Interviewer: The target is a WYL domain-containing protein from Myxococcota: MHADHQVFLDAIAAKRKLSVRFFDRKKNKERVVTCAPLDFGPLRGELEPVDRYQLWDLEGKRKPLNIPLLPADVVTMTPLDDTFDPATIITWAFKPGAWRVPRDWAEFS

The starting nanobody, numbered sequentially along its chain, is: QVQLVESGGGLVQAGGSLRLSCAASGSISNFNNMGWYRQAPGKQRELVAAIDYDDNIKYADSVKGRFTLSRDNAKNTVYLQMNSLKPEDTAVYYCNVKFFGDYWGQGTQVTVSS

Modelled complex:
Amino acid sequence: MHADHQVFLDAIAAKRKLSVRFFDRKKNKERVVTCAPLDFGPLRGELEPVDRYQLWDLEGKRKPLNIPLLPADVVTMTPLDDTFDPATIITWAFKPGAWRVPRDWAEFS
Amino acid sequence: QVQLVESGGGLVQAGGSLRLSCAASGSISNFNNMGWYRQAPGKQRELVAAIDYDDNIKYADSVKGRFTLSRDNAKNTVYLQMNSLKPEDTAVYYCNVKFFGDYWGQGTQVTVSS
Repeated sequence: MHADHQVFLDAIAAKRKLSVRFFDRKKNKERVVTCAPLDFGPLRGELEPVDRYQLWDLEGKRKPLNIPLLPADVVTMTPLDDTFDPATIITWAFKPGAWRVPRDWAEFS
Repeated sequence: QVQLVESGGGLVQAGGSLRLSCAASGSISNFNNMGWYRQAPGKQRELVAAIDYDDNIKYADSVKGRFTLSRDNAKNTVYLQMNSLKPEDTAVYYCNVKFFGDYWGQGTQVTVSS
């Protein structure tokens, strides 16, 4: 678990944007992105499950916008004043029970 | 909405080969898991092969050494090369992708005649 774990959980509950600094293993460098927190837990279908912070890049123009991070690769997660609307993010056919972390996101809970 | 386009099924003699393809379309890419399941009449749907986010691949024991799964992330497409086909491989093959849910293709029939 990362030291900012509670910041991440609170941001899900409040629909608050995060500024996340992290080490990007695929690019072999540190990045900072403005994200929506989606969930904490293993990726669905992972053959060797490991807990990840599952983030959505709010500023990227090109897919993929999902950013799953190992806790060890997170440097900081900082709450921003802005909020996000889950309806602008969740454009796939949403299934109830999708989340490990409970939230009140109306039809996307 | 996730749409899955499956192709490559058909009728083939035992010992032959087929190559299945599944392209995921829509606004989502870079799925957590992509793969193939199959269902023969009167049997439960079973995993054939799947590849996860970290490129780890799992095969059913019955297909190891004969089937090869690969993925083209740029095309959001997964391929199943099926060699040395046996009548026991006869089934409807379903593409599956995982993200924050499971999404299924409509299936493609593979029939292996003796």

Designer: Every structure here, and every gain, loss or tie, is computed rather than measured.

Interviewer: Could Phe100→Pro, in CDR3, cost the binder some of its grip?

Designer: Yes, the predicted grip loosens. The phenylalanine rests against the target's Leu38, Gln54, Trp92 and Trp99. Proline keeps only Trp92, adding a backbone hydrogen bond to target Arg44. Its small ring probably cannot cover this largely hydrophobic patch.

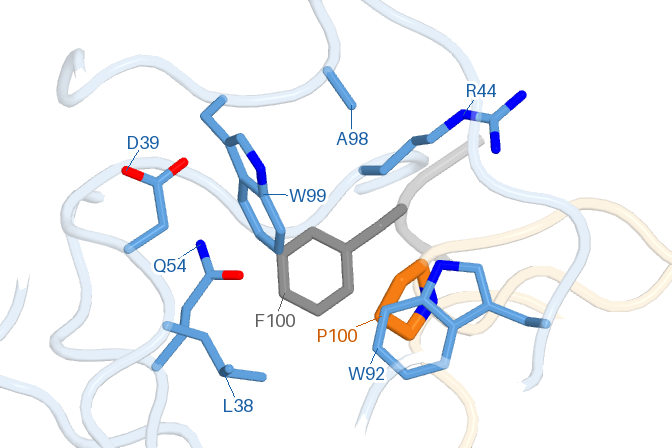
Phe100→Pro near target Trp92 and Trp99, with the old side chain gray, the new one orange and target residues blue. These views use one predicted model apiece and draw its polar contacts as dashes; some don't hold up in repeat predictions, and the text doesn't count them.

Interviewer: Would Asn32→Gly/Phe100→Trp/Asp102→Pro be a move backward?

Designer: Yes, modelled binding worsens greatly. Tryptophan still reaches the target's Trp92 and Trp99, but glycine in CDR1 nearly lets go of target Leu43, and proline forfeits the aspartate's salt bridge with target Arg44. Any of these mutations could share the blame.

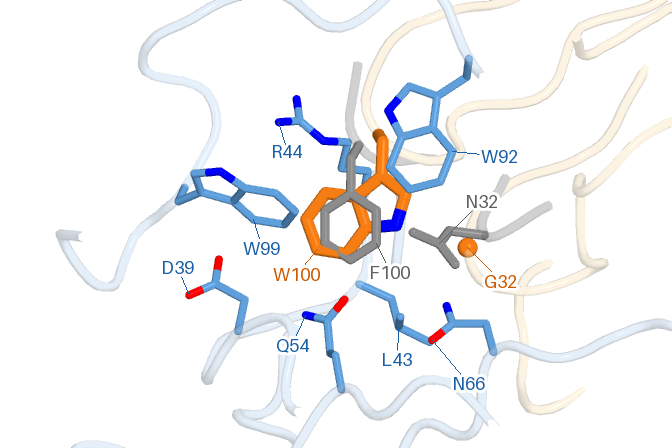
Phe100→Trp and Asn32→Gly with target Leu43, Trp92 and Trp99.

Interviewer: Rate Ser29→Gly/Phe99→Pro/Phe100→Leu as a modification.

Designer: Very harmful, the prediction says. Binder Phe99 lies against the target's Trp56, Asn66 and Trp92, whereas proline finds no lasting contact. Leucine reaches Trp56 and Trp92 but abandons Trp99, and glycine loses the serine's contact with target Lys63. Removing both CDR3 aromatic rings probably leaves the tryptophans poorly covered.

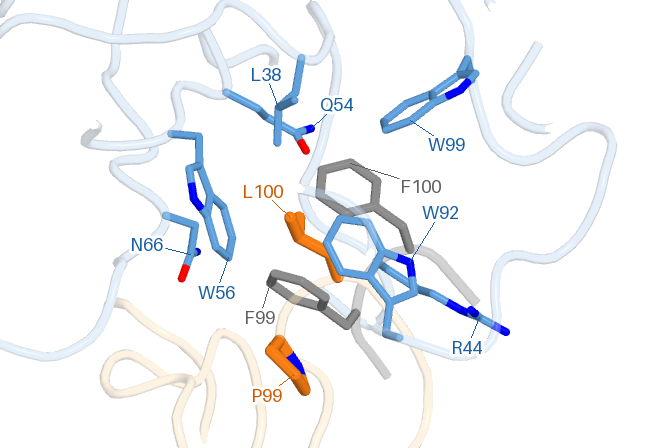
Phe100→Leu and Phe99→Pro with target Trp56, Trp92 and Trp99.

Interviewer: Should I expect Asp52→Asn/Lys98→Ala/Phe100→Met to boost binding?

Designer: No, expect a decline. In CDR2, asparagine loses the aspartate's hydrogen bond to the backbone of target Leu47. In CDR3, alanine retains target Gly45 but not Arg44, and methionine touches only target Trp92. Several sites thin out together, so I cannot single one out.

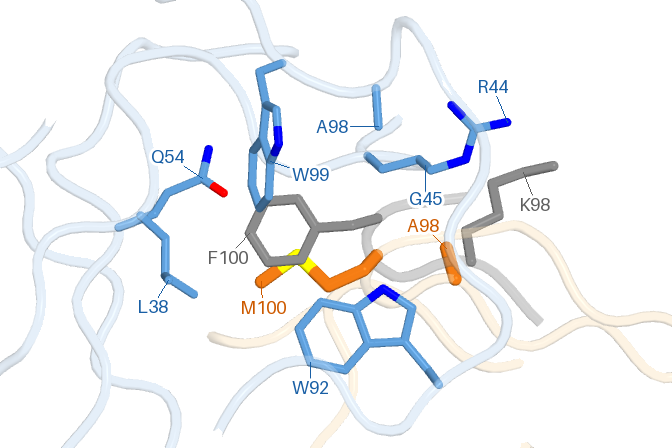
Phe100→Met and Lys98→Ala with target Arg44, Gly45 and Trp92.

Interviewer: Does the Ile28→Phe/Asp52→His/Tyr53→Lys version improve on the baseline?

Designer: No, computed binding declines. Phenylalanine loses the isoleucine's contact with target Trp92, and histidine loses target Leu47. The tyrosine touches the target's Lys26, Leu43 and Pro68, but lysine keeps only Pro68. Binder Asp54 also loses its salt bridge to target Arg52, suggesting a wider disturbance of CDR2.

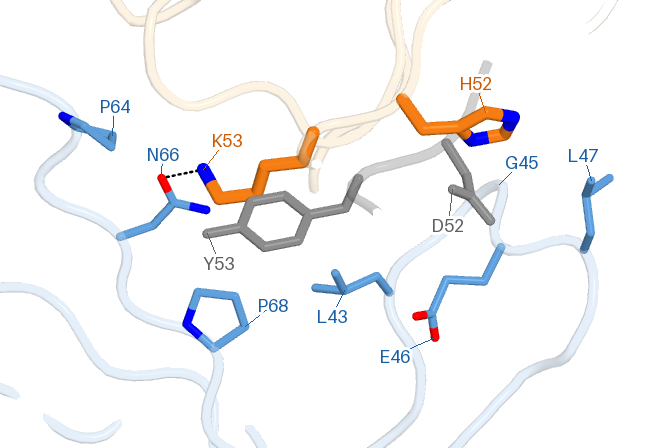
Tyr53→Lys and Asp52→His with target Leu43, Leu47 and Pro68.

Interviewer: Does Asn30→Asp/Lys98→Gly outperform the baseline?

Designer: No, it is predicted to underperform badly. Aspartate actually extends its contacts from target Pro64 to Leu65 and Asn66. Glycine, however, hardly reaches target Arg44, and binder Asn33 and Asp52 lose their hydrogen bonds to target Gly45 and Leu47. I suspect the missing side chain at 98, though the pair is not separated.

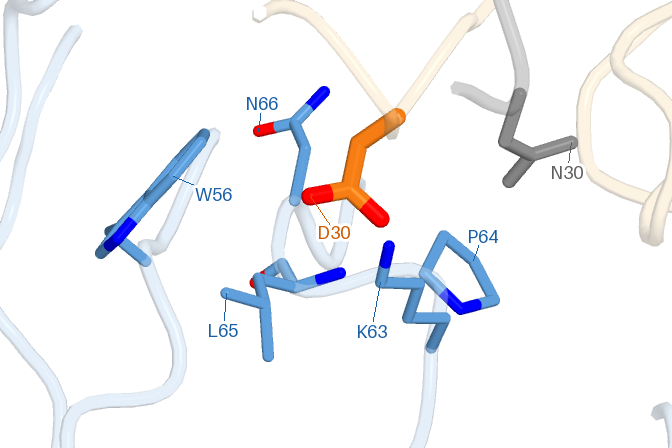
Asn30→Asp beside target Pro64, Leu65 and Asn66.

Interviewer: Could Lys98→Asp alone cost some grip?

Designer: Yes, the modelled grip loosens, even though aspartate forms a salt bridge with target Arg44. It gives up target Gly45, and binder Asp52 again loses its hydrogen bond to target Leu47. Coverage of this loop may matter more than matching its charge.

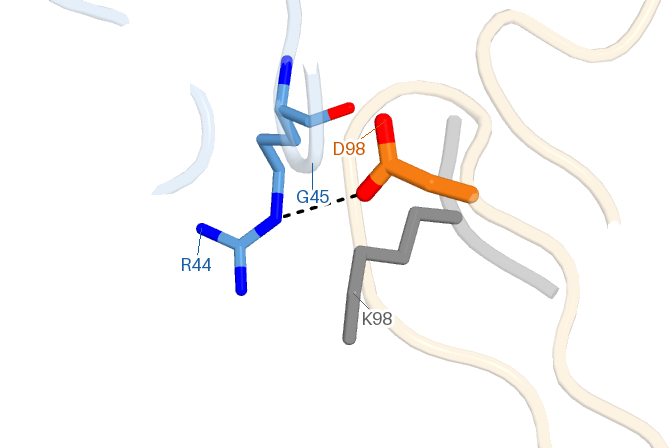
Lys98→Asp with target Arg44 and Gly45.

Interviewer: Would Gly26→Gln, in CDR1, set the binder back?

Designer: No, the prediction is more like standing still. The glycine's backbone hydrogen bond to target Lys63 disappears, and glutamine only grazes target Trp92. New hydrogen bonds from binder Asn30 and Asn32 to target Leu65 and Asn66 may offset the losses. The baseline remains the starting design.

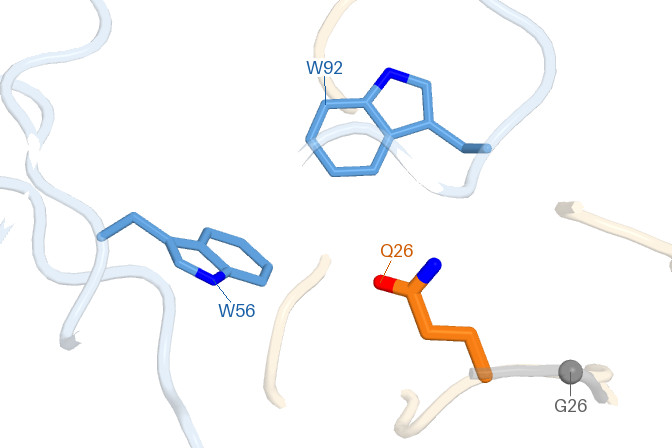
Gly26→Gln near target Trp56 and Trp92.

Interviewer: How would you rate Gly101→Glu, in CDR3?

Designer: Beneficial, according to the prediction. Glycine only brushes target Arg44, while glutamate lies against target Trp92 and hydrogen-bonds to the backbone of Ala93. Its carbon stem and polar tip plausibly suit those respective partners. Binder Asn32 and Phe99 also gain hydrogen bonds to Arg44. This becomes the baseline.

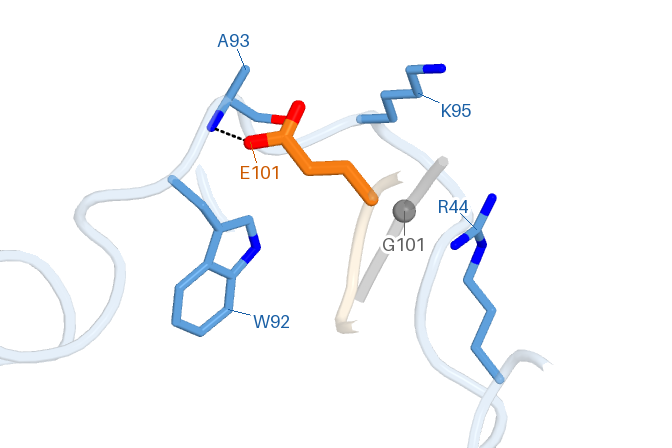
Gly101→Glu with target Arg44, Trp92 and Ala93.

Interviewer: Should I expect a boost from adding Ser29→Phe/Asn30→Asp?

Designer: Yes, a boost is predicted. Serine hardly engages the target in this baseline, whereas phenylalanine settles against its Trp56 and Asn66. Binder Ile28 now meets Trp56 too, and pairs backbone to backbone with target Leu65. Aspartate preserves the asparagine's contacts with target Pro64 and Asn66. The new ring is a plausible cause, but both mutations carry forward together.

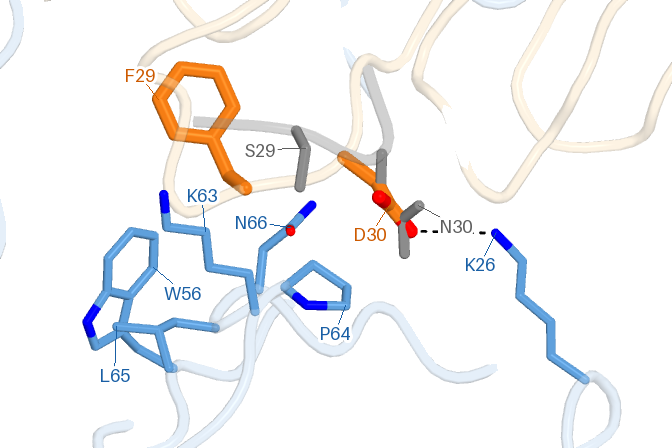
Asn30→Asp and Ser29→Phe with target Trp56, Pro64 and Asn66.

Interviewer: Compared with that baseline, does Asn32→Gln/Phe99→Gln improve binding?

Designer: No, predicted binding falls sharply. Glutamine at 32 keeps target Leu43 but loses the hydrogen bond to the Arg44 backbone, perhaps through its extra length. Glutamine at 99 keeps its own backbone bond to Arg44 but leaves the target's Trp56, Asn66 and Trp92. A polar amide seems a poor substitute for the ring.

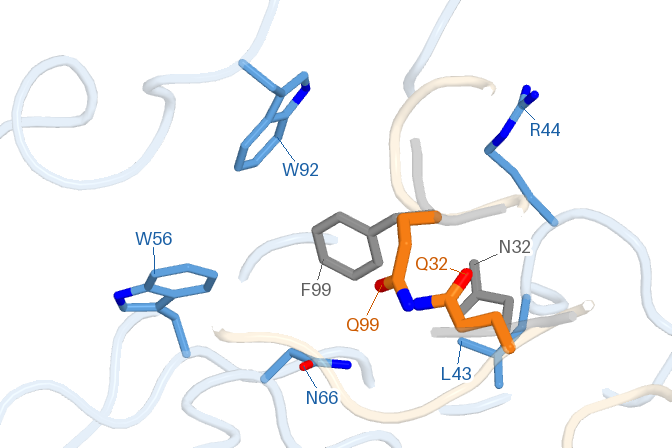
Phe99→Gln and Asn32→Gln with target Arg44, Trp56 and Trp92.

Interviewer: Does Phe29→Ser/Asp52→Asn outperform the baseline?

Designer: No, it falls far behind in the model. Serine touches target Pro64 instead of Trp56 and Asn66, and binder Ile28 loses Trp56 and Leu65. Asparagine removes a like-charge pairing with target Glu46, but also loses steady contact with the target, including Leu47. Both loops appear to slip.

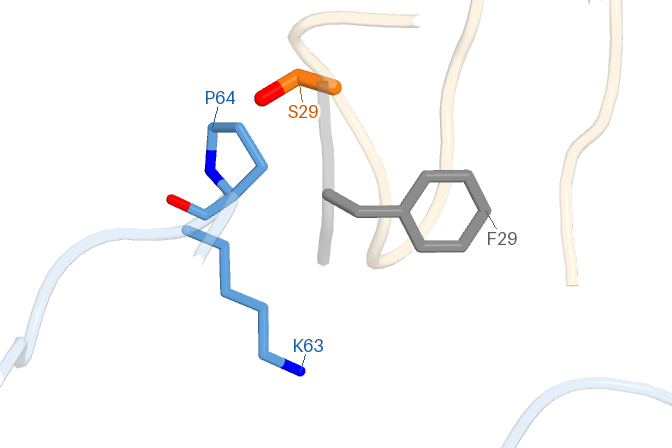
Phe29→Ser near target Lys63 and Pro64, with the old binder laid onto the new pose.

Interviewer: Could Phe29→His/Phe99→Tyr weaken the grip?

Designer: Yes, the computed grip loosens. Histidine turns to target Lys26, while tyrosine hydrogen-bonds to target Leu65 and Asn66. Both leave target Trp56, and tyrosine leaves Trp92 as well. These more polar rings seem to trade hydrophobic packing for hydrogen bonds that do not compensate.

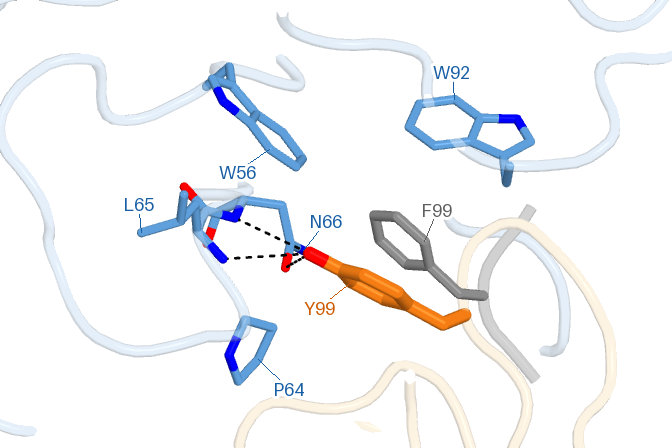
Phe99→Tyr with target Trp56, Leu65, Asn66 and Trp92.

Interviewer: Would Phe99→Gly be a move backward?

Designer: Yes, predicted binding worsens greatly. The backbone hydrogen bond to target Arg44 survives, but this position's packing against target Trp56, Asn66 and Trp92 vanishes. Binder Phe29 picks up Trp92 without rescuing the design. As a lone mutation, this is the clearest evidence for the ring's importance.

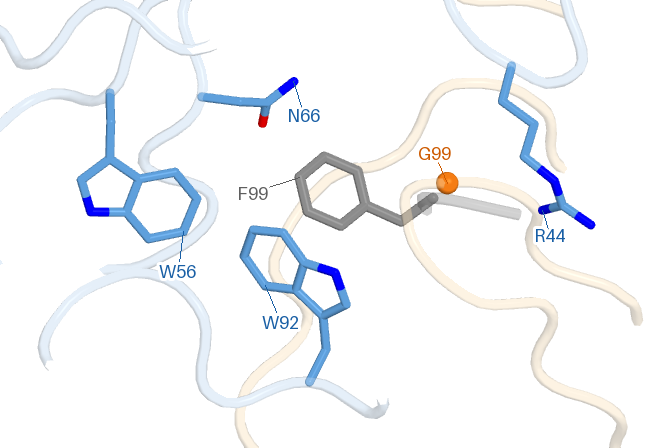
Phe99→Gly with target Arg44, Trp56, Asn66 and Trp92.

Interviewer: Rate Asn32→Lys/Phe99→Tyr/Glu101→Ile.

Designer: Very harmful, by the computed estimate. Lysine loses target Leu43 and Arg44 and brings a positive charge close to target Lys26. Tyrosine again misses target Trp56 and Trp92. Isoleucine keeps the glutamate's packing, but its side chain cannot hydrogen-bond to target Ala93. Each could contribute.

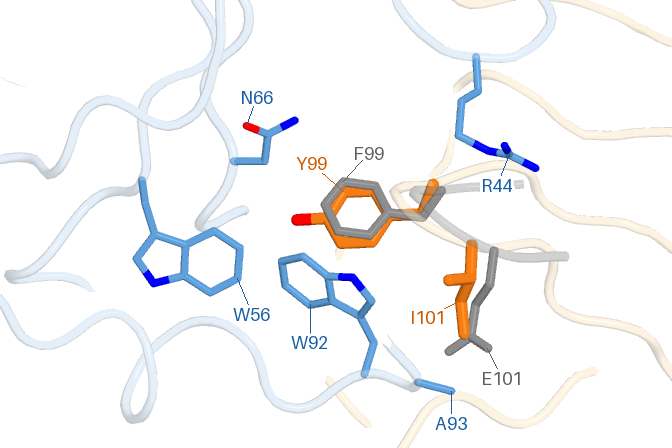
Phe99→Tyr and Glu101→Ile with target Trp56, Trp92 and Ala93.

Interviewer: Should I expect Asp30→Ser/Tyr53→Ala/Tyr103→Arg to boost binding?

Designer: No, expect a steep decline. Serine preserves contact with target Pro64 and Asn66, and CDR3 position 103 has little contact to lose. Alanine, though, surrenders the target's Lys26, Leu43 and Pro68, making the missing ring at 53 my main suspect. Binder Glu101 also loses its hydrogen bond to target Ala93.

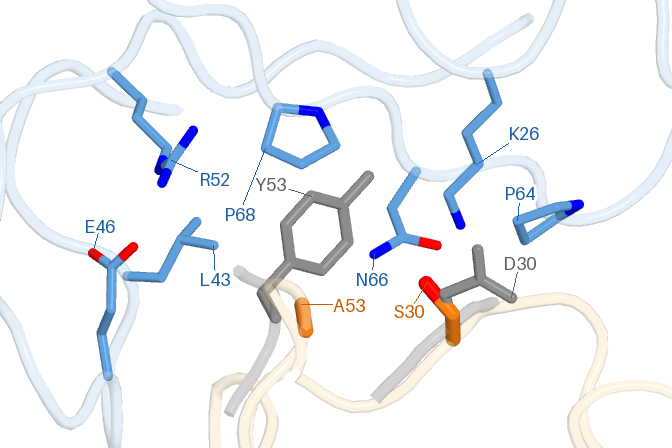
Asp30→Ser and Tyr53→Ala with target Lys26, Leu43, Pro64 and Pro68.

Interviewer: Does the Lys58→Arg/Lys98→Ile/Phe100→Met version improve on the baseline?

Designer: Yes, predicted binding improves, and all three carry forward. In CDR2, arginine keeps the lysine's contact with target Leu47 and adds a hydrogen bond to its backbone. Isoleucine sits against target Arg44 and Gly45, which Lys98 only skims in this baseline, and removes a positive charge near that arginine. Methionine keeps target Trp92 and Trp99. It also appeared in an earlier losing combination, so its own contribution is uncertain.

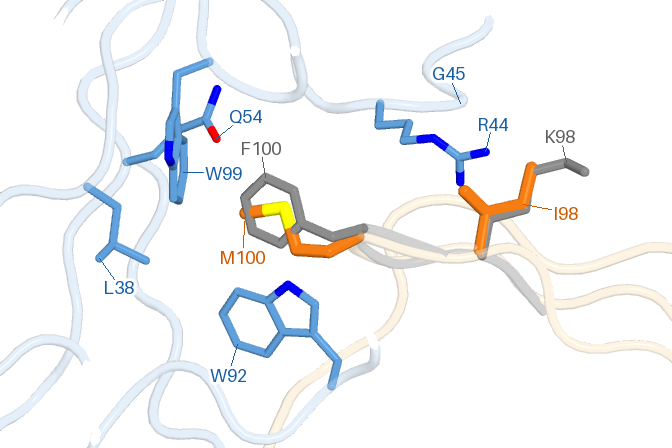
Phe100→Met and Lys98→Ile with target Arg44, Gly45, Trp92 and Trp99.

Interviewer: Which design is best overall?

Designer: That one, combining Ser29→Phe/Asn30→Asp/Lys58→Arg/Lys98→Ile/Phe100→Met/Gly101→Glu. It is predicted to bind far better than the start, with a confidently modelled interface: QVQLVESGGGLVQAGGSLRLSCAASGSIFDFNNMGWYRQAPGKQRELVAAIDYDDNIRYADSVKGRFTLSRDNAKNTVYLQMNSLKPEDTAVYYCNVIFMEDYWGQGTQVTVSS

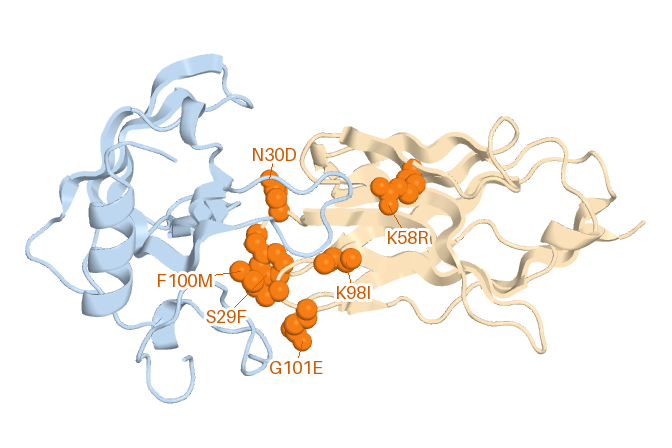
The final complex, with the target pale blue, the binder pale orange and side chains that differ from the start as orange spheres.

Interviewer: What does this target want from a binder?

Designer: The predictions favor hydrophobic cover for its tryptophans: binder Phe99 against Trp56 and Trp92, Ile28 and Phe29 against Trp56, and methionine or phenylalanine at 100 against Trp92 and Trp99. Binder Tyr53 covers target Leu43 and Pro68, and Ile98 covers target Arg44 and Gly45.

They also favor polar side chains that reach the target's backbone: binder Asn32 to Arg44, Asn33 to Gly45, Asp52 and Arg58 to Leu47, and Glu101 to Ala93. Binder Asp30, Asp54 and Asp102 form salt bridges with target Lys26, Arg52 and Arg44, respectively.

They disfavor small or polar replacements at binder positions 29, 53 and 99, proline at 100, tiny or acidic residues at 98, and changes to Asn32 or Asp52, although much of that evidence comes from combined mutations. A new salt bridge or hydrogen bond is a doubtful bargain when it costs packing.